Antibody Fv variants against a Lactobacillaceae phage tail protein

The target is a phage tail protein from Lactobacillaceae: MTVKKATDKFEFGGLQLDLKLTGSSVLNIEKRLGKSMMSLFMSADGGMKLPPLNEMLIVLQGANQTHGITDDKIIKAFDKYYEAGNVPMDLFSVLTDLFQESGFFGKTDSASKTTTESEPTLDSEPANTDSKL

The starting Fv, numbered sequentially along each chain, is: VH: QVQLVQSGAEVKKPGSSVKVSCKASGGTLIRTAFSWVRQAPGQGLEYLGYIYFFIGYTNYNEKFKGRVTITADKSTSTAYMELSSLRSEDTAVYYCARVDYRYLRPYYSSYVWGQGTMVTVSS VL: DVVMTQSPLSLPVTLGQPASISCRSSQSLPSVRPPKGLNWFQQRPGQSPRRLIYKVSNRASGVPDRFSGSGSGTDFTLKISRVEAEDVGVYYCMQDYYYPYTFGQGTKLEIK

Computed backbone of the complex, before any changes:
């Protein structure tokens, strides 16, 4: 079964983001987080948790395919996003939607027919020396 | 496809409490908020609060502060609303609603209501 | 709290004619991109509410195209281009932008 390309447009505080989780984006994100992306959402008791805001912004920045979106731009965009009445829970909902559409949570319960189950990870080594997140 | 079934009607005395259940089936609950709304006889709708099902984050209407508690049981896919210190003016149909805000797929956003639970508080 | 005020509260309409329901908020509701914002719900007699419109003007899945929403700032409108017998019920606007979320008083639509 061929998996369709999942590129999602998302307006974030005046930025026009084009979101997609690729193997390289996941590896870069996990390098910046210092942990697996799955652990973002897991609490110690096996339930789910709201990740710290900075970690959610790292994921958002790393999933974005639009060129020229720096950490500083993401931070400034969050201020506008928040002033518009959005809260960190709204961003959590965006990210979980992205993860589900990318097959990150495994089997889909949605109306989508044949589901994709993604097994992650390639070794790569992204550099990140100027992070403000 | 998605379904939401609430517990049956209850008759309560003033000063007691009531716990209404709301069982979900179909779809995913990862992004799902359960909202609780009530409707007194012949009246409009009044928002009580919500829970994000999987992470347990709650927010309550301050009008009901200290009297309402919303919880989730992930093992049974069930949300609960408990209202304490009941008064006759709490007589209403209590609805749960299953809310999925699909930011990246807005057409698939949903706001699905349970059948309602009549709670009668008689003095 | 944001107060939502509907008019009219009672709306008798001749079958096949248009209907229009107004909703005014006590604060400006920003034009935002999340699916949150100004909603319209329909409650048919003896039934649970269902969502017709989300974020001012977007029809929910399965809602006929004779229903449309519009507005900005503090003023919003639900229109039914041609009222059908199944449209009888109470219509509520609701804002889910500022907490606590709040509903209008409802507009009872009846066939003359």
């Amino acid at each position: 079964m061929t998996v369709k390309k999942a590129t999602d447009k998302f307006e974030f505080g005046g930025l026009q983001l084009d979101l997609k989780l690729t193997g390289s984006s996941v590896l870069n994100i996990e390098k910046r987080l210092g942990k697996s992306m799955m652990s973002l959402f897991m609490s110690a008791d096996g339930g789910m948790k709201l990740p710290p805001l900075n970690e959610m912004l790292i994921v958002l920045q790393g999933a974005n395919q639009t060129h020229g979106i720096t950490d500083d731009k993401i931070i400034k965009a969050f201020d506008k996003y928040y002033e518009a009445g959005n809260v960190p829970m709204d961003l959590f909902s965006v990210l979980t939607d992205l993860f589900q559409e990318s097959g990150f949570f495994g089997k889909t319960d949605s109306a989508s027919k044949t589901t994709t189950e993604s097994e992650p990870t390639l070794d790569s080594e992204p550099a990140n020396t100027d992070s403000k997140l | 496809q998605v379904q939401l079934v609430q517990s049956g009607a209850e008759v309560k005395k003033p000063g007691s409490s009531v716990k209404v259940s709301c069982k979900a089936s179909g779809g995913t609950l990862i992004r799902t908020a359960f909202s609780w709304v009530r409707q007194a006889p012949g009246q409009g709708l009044e928002y009580l609060g919500y829970i994000y099902f999987f992470i347990g984050y709650t927010n309550y209407n301050e009008k009901f502060k200290g009297r309402v508690t919303i919880t989730a049981d992930k093992s049974t896919s069930t949300a609960y609303m408990e209202l304490s210190s009941l008064r006759s003016e709490d007589t209403a149909v209590y609805y749960c609603a299953r809310v999925d805000y699909r930011y990246l797929r807005p057409y698939y956003s949903s706001y699905v209501w349970g059948q309602g639970t009549m709670v009668t508080v008689s003095s | 709290d944001v107060v939502m005020t509907q008019s009219p509260l009672s709306l008798p309409v001749t079958l096949g004619q248009p209907a229009s329901i107004s909703c005014r908020s006590s604060q400006s509701l920003p034009s935002v991109r999340p699916p949150k914002g100004l909603n319209w719900f329909q409650q048919r007699p003896g039934q649970s509410p269902r969502r017709l419109i989300y974020k001012v003007s977007n029809r929910a899945s399965g809602v006929p195209d004779r229903f449309s929403g519009s507005g900005s700032g503090t003023d919003f409108t639900l229109k039914i281009s041609r009222v059908e017998a199944e449209d009888v019920g109470v219509y509520y606007c609701m804002q889910d932008y500022y907490y606590p979320y709040t509903f209008g008083q409802g507009t009872k639509l009846e066939i003359k």

None of these antibodies has been made or assayed, and all structures and binding effects are predictions.

The first mutant, VH F54A, is expected to bind about as well as the starting Fv. Phenylalanine at this CDR-H2 position rests against target M48, and alanine keeps that contact in a shifted pose, suggesting that the ring adds little. The starting Fv remains the parent sequence.

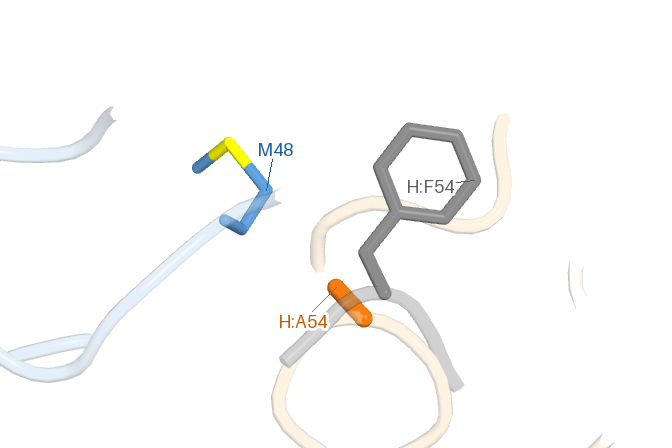
VH F54A beside target M48, with the old side chain in gray, the new one in orange and target residues in blue. Only one of the repeated predictions is pictured each time, with dashes for its possible hydrogen bonds; the text counts only contacts that most of the models share.

VH R31N+Y108K is computed to be favorable and becomes the parent sequence. In CDR-H1, the arginine lies against target T96 and D97 and hydrogen bonds to Q100. The shorter asparagine instead sits against target S93, hydrogen bonding to its backbone and to T96. Neither residue at VH 108, in CDR-H3, makes a steady contact here. As the pose shifts, VH I30 reaches target Q100, while VH R105 loses its salt bridge to target D8. Asparagine may suit the small hydroxyl-bearing residues of this helix, but the gain cannot be assigned to either edit alone.

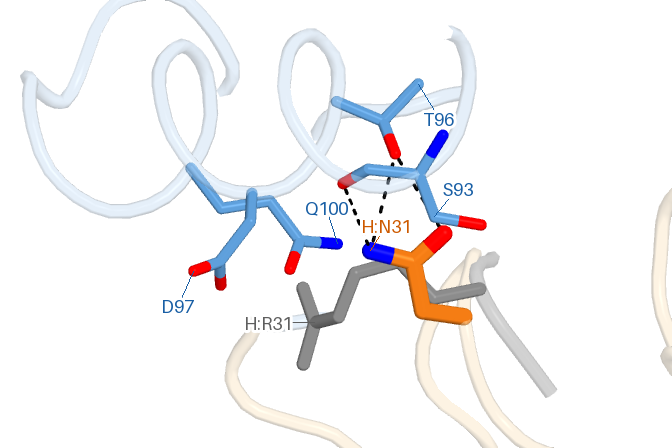
VH R31N with target S93, T96, D97 and Q100.

VH Y103N+R105G is expected to be a much weaker binder than the parent sequence and is set aside. In the parent's CDR-H3, VH Y103 covers target D90, S93 and V94 and hydrogen bonds through its backbone to D97, while VH R105 touches target K9. The mutant cannot be placed reliably on the target. Lost packing, lost positive charge and a more flexible loop are all possible causes.

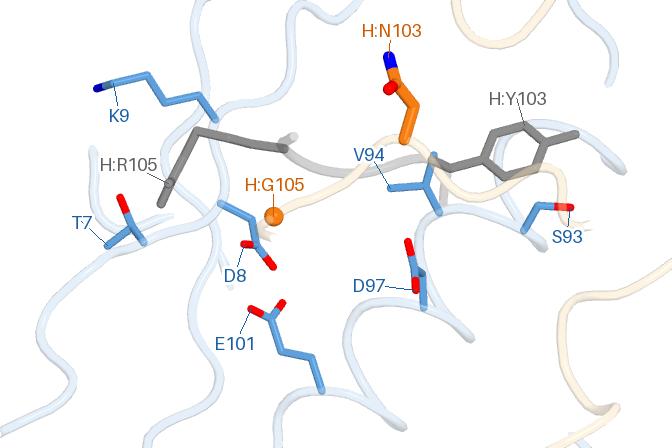
VH Y103N+R105G with target D8, K9, S93, V94, D97 and E101.

VH Y52V is computed to be strongly unfavorable and is not kept. This CDR-H2 tyrosine lies against target M89, and with valine the binding mode becomes uncertain. A short, branched side chain probably cannot replace the broad surface that an aromatic ring offers methionine.

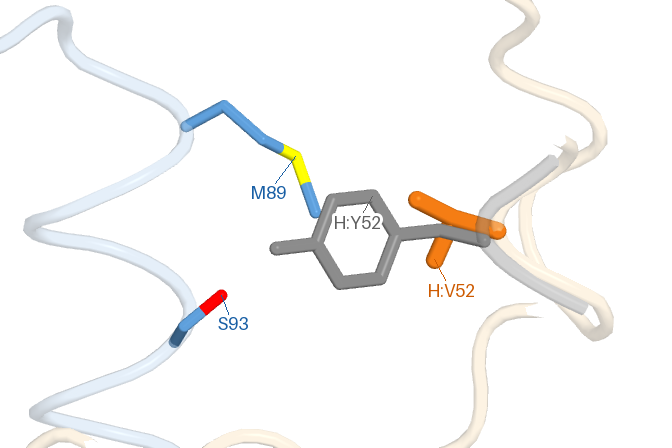
VH Y52V, superimposed on the parent pose, near target M89 and S93.

Together, VH N31H+Y103K are expected to hurt binding severely, so the parent sequence stands. The edits replace the asparagine that bonds to target S93 and T96 and the tyrosine that covers target D90, S93 and V94, and no dependable pose results. Histidine may fit the polar site poorly, or lysine may bring a charge too near the nonpolar target V94. The two effects are not separated.

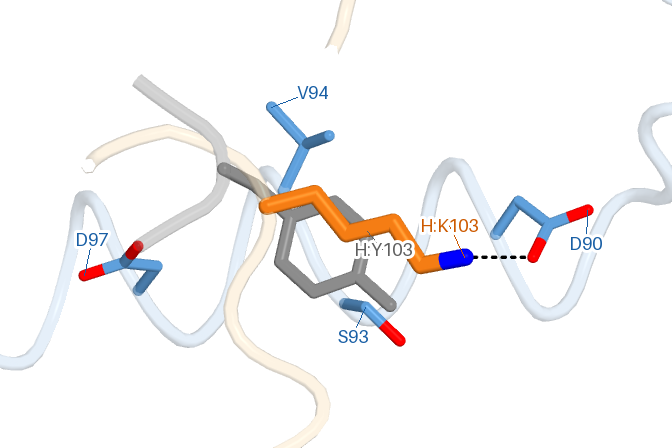
VH Y103K with target D90, S93, V94 and D97.

VH F54A, now on the parent carrying VH R31N+Y108K, is again computed to be neutral and is not retained. Phenylalanine only grazes target M48 in this parent, whereas alanine settles against it. VH Y52 gains contacts with target F92 and S93, while VH N31 leaves target S93 and bonds to Q100. These exchanges appear to balance.

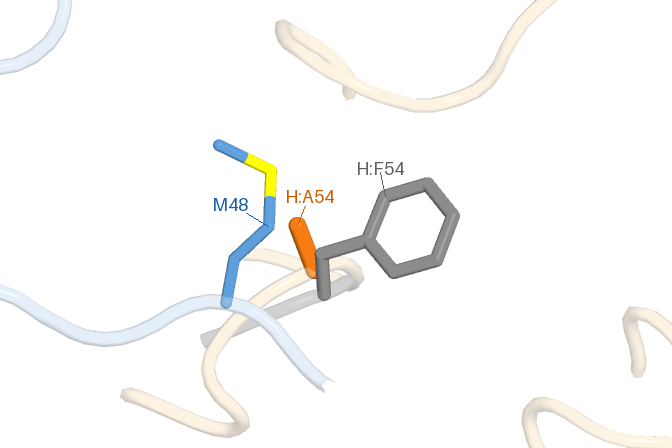
VH F54A beside target M48, with the parent superimposed on the mutant pose.

Little change in binding is expected from VH Y107R + VL R33T, and neither edit is kept. VH Y107 hydrogen bonds to the backbone of target K9, but arginine there finds no lasting partner. In CDR-L1, contact between VL R33 and target G85 gives way to a hydrogen bond from threonine to target N86. VH R105 also regains its salt bridge to target D8, which may offset the losses.

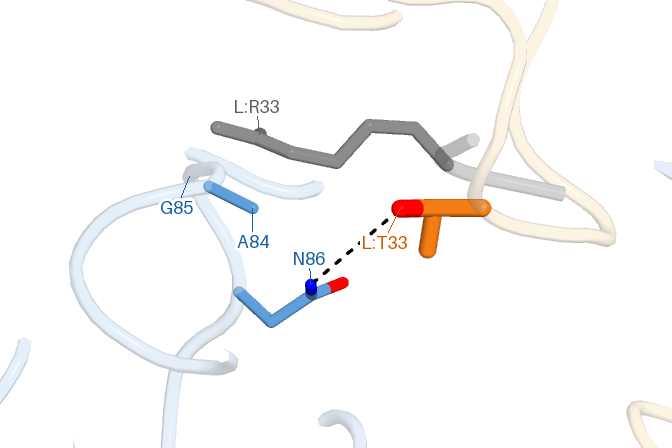
VL R33T with target A84, G85 and N86.

VH Y103P is expected to be a much stronger binder and becomes the parent sequence. Like tyrosine, proline contacts target S93 and V94. It gives up target D90 and rests against D97 in place of the earlier backbone hydrogen bond. Its compact ring restricts the backbone and may hold CDR-H3 in a shape that fits the target helix. The Fv also adopts a different pose, so local contacts may explain only part of the gain.

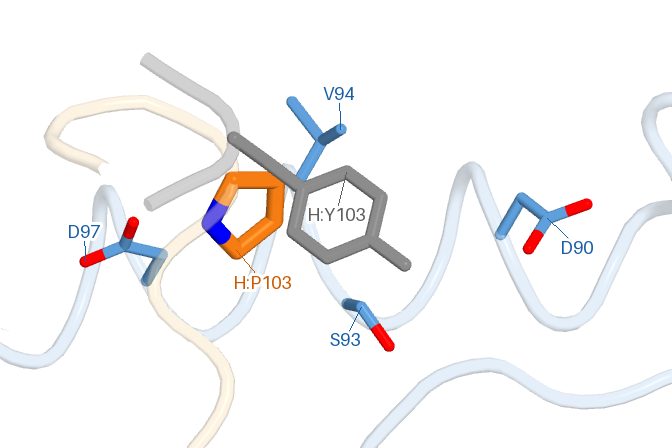
VH Y103P with target D90, S93, V94 and D97.

VH I55V is computed to make little difference and is not carried forward. This CDR-H2 isoleucine lies among target M48, M89 and F92. Valine keeps those partners and also touches target K49 after a shift in pose, so the hydrophobic patch seems to accept either branched side chain.

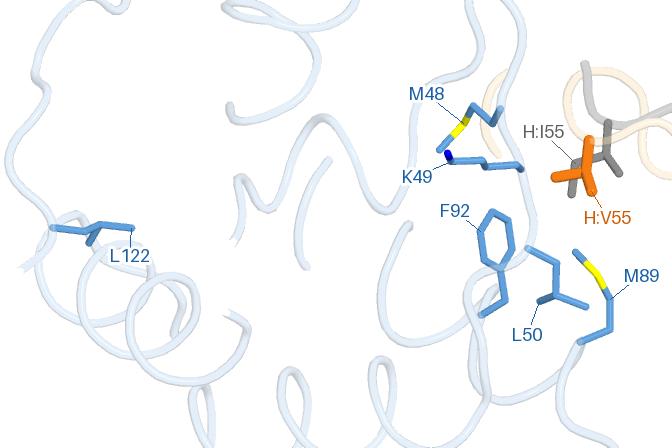
VH I55V with target M48, K49, M89 and F92.

VH Y50F+L104T is computed to be highly unfavorable, leaving the parent sequence in place. VH 50 has no stable contact with either ring. VH L104, by contrast, nestles among target D8, F10, L19, V94, D97 and L98. Threonine keeps the backbone hydrogen bond to target D97 and bonds further to that residue, but loses the packing, and VH R105 loses its bonds to target D97. Vacating this largely hydrophobic pocket is the likelier cause, although VH Y50F may contribute.

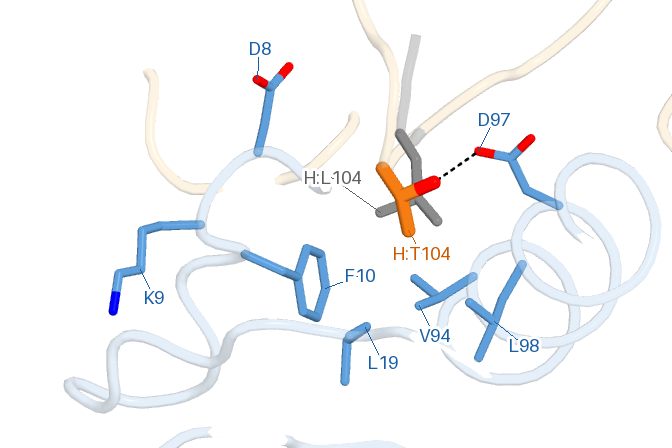
VH L104T among target D8, F10, L19, V94, D97 and L98.

With VH Y52W, binding is expected to stay about the same, and the parent keeps tyrosine. Tryptophan preserves the contact with target M89, and VH N31 gains a hydrogen bond to target S93. Taken with the valine mutant, this suggests that VH 52 needs a large ring more than it needs the tyrosine hydroxyl.

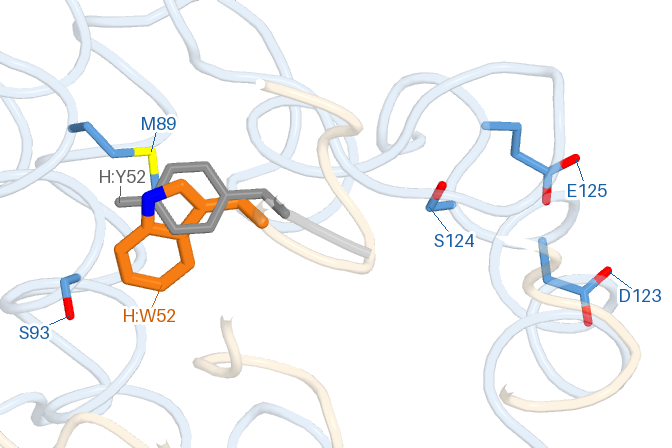
VH Y52W near target M89 and S93.

The CDR-H1 mutant VH L29V+T32L is computed to be roughly neutral and is not adopted. Neither original residue engages the target consistently. VH V29 just brushes target Q100, and VH L32 has no steady partner. VH I30 gains a backbone hydrogen bond to target Q100 as VH R105 loses its bond to the backbone of target D97, perhaps an even trade.

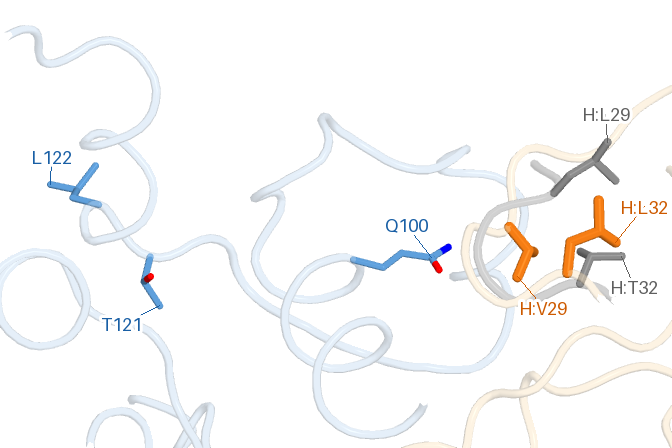
VH L29V+T32L with target Q100, T121 and L122.

VH L104K is expected to hurt greatly and is discarded. Leucine fills the pocket lined by target F10, L19, V94 and L98, whereas the lysine mutant has no well-defined bound position. Burying a charge there is probably costly, even with target D8 and D97 close by. This single edit supports the view that the threonine mutant also suffers from losing leucine.

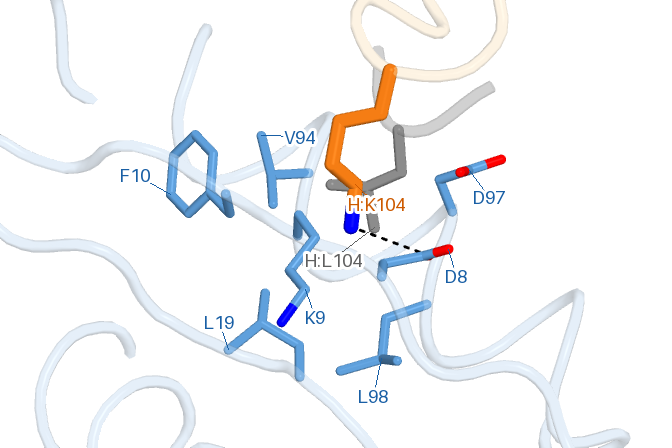
VH L104K among target D8, F10, L19, V94, D97 and L98.

VH F54P is expected to help and is taken into the parent sequence. Both residues lie against target M48 and form a backbone-to-backbone hydrogen bond with it. In the shifted pose, VH Y52 reaches target F92, and VH N31 exchanges its hydrogen bond to target T96 for one to S93. Since alanine is neutral in earlier parents, removing the phenyl ring is unlikely to be the whole explanation. Proline may steady CDR-H2 against the target loop.

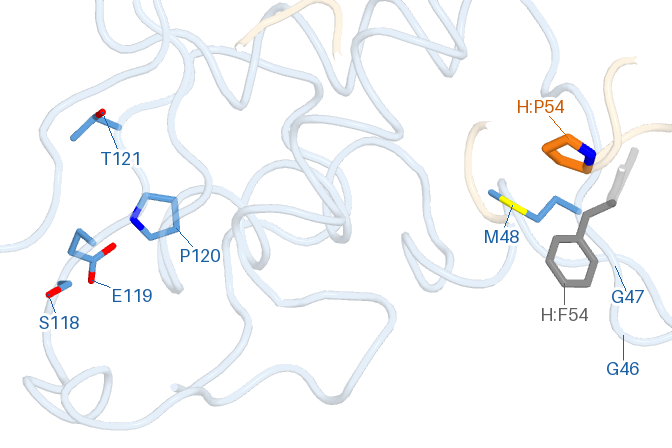
VH F54P beside target G46, G47 and M48.

VH K108E is computed to be unfavorable, and lysine is retained. In the current parent, VH K108 forms a salt bridge with target E101. Glutamate puts a negative charge beside that same residue, and VH R105 loses some of its contact with target D97. Turning attraction into repulsion plausibly accounts for the result.

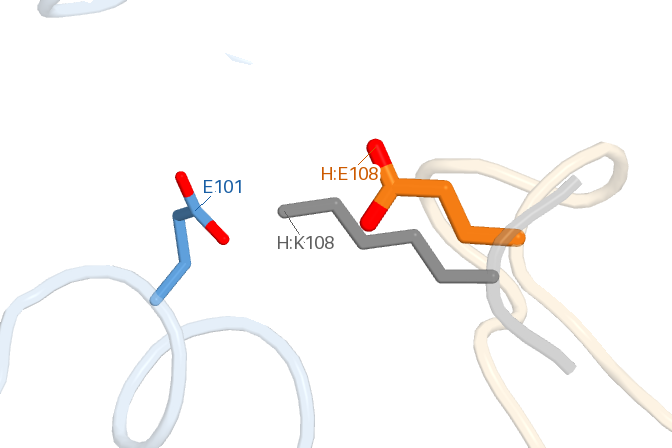
VH K108E beside target E101.

The best design overall carries VH R31N+F54P+Y103P+Y108K with VL unchanged. Its interface is modelled with confidence, and it is expected to be a much stronger binder than the starting Fv: VH: QVQLVQSGAEVKKPGSSVKVSCKASGGTLINTAFSWVRQAPGQGLEYLGYIYFPIGYTNYNEKFKGRVTITADKSTSTAYMELSSLRSEDTAVYYCARVDYRPLRPYKSSYVWGQGTMVTVSS VL: DVVMTQSPLSLPVTLGQPASISCRSSQSLPSVRPPKGLNWFQQRPGQSPRRLIYKVSNRASGVPDRFSGSGSGTDFTLKISRVEAEDVGVYYCMQDYYYPYTFGQGTKLEIK

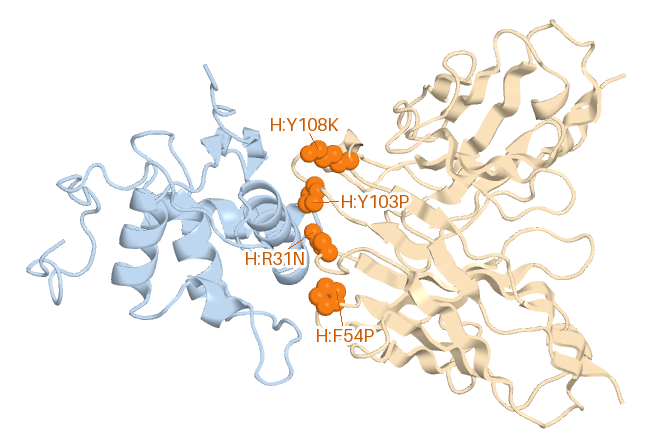
The final complex, with the target in pale blue, the Fv in pale orange and the side chains that differ from the start as orange spheres.

The predictions favor an interface carried by VH and centered on the target helix from M89 to E101. In CDR-H3, they favor leucine at VH 104 for the pocket of target F10, L19, V94 and L98, preceded by proline at VH 103. Positive side chains surround this anchor, with VH R102, R105 and K108 meeting the acidic patch of target D8, D97 and E101. In CDR-H2, the preferred residues are an aromatic at VH 52 against target M89, proline at VH 54 against target M48, and isoleucine or valine at VH 55 touching both. In CDR-H1, VH I30 lies against target T96, Q100 and F105, and VH N31 hydrogen bonds to target S93, although the benefit of asparagine is seen only together with VH Y108K. The predictions argue against a polar or charged residue at VH 104, a small side chain at VH 52 and an acidic one at VH 108. Asparagine or lysine at VH 103, glycine at VH 105 and histidine at VH 31 also warrant caution, though each appears only in a double mutant.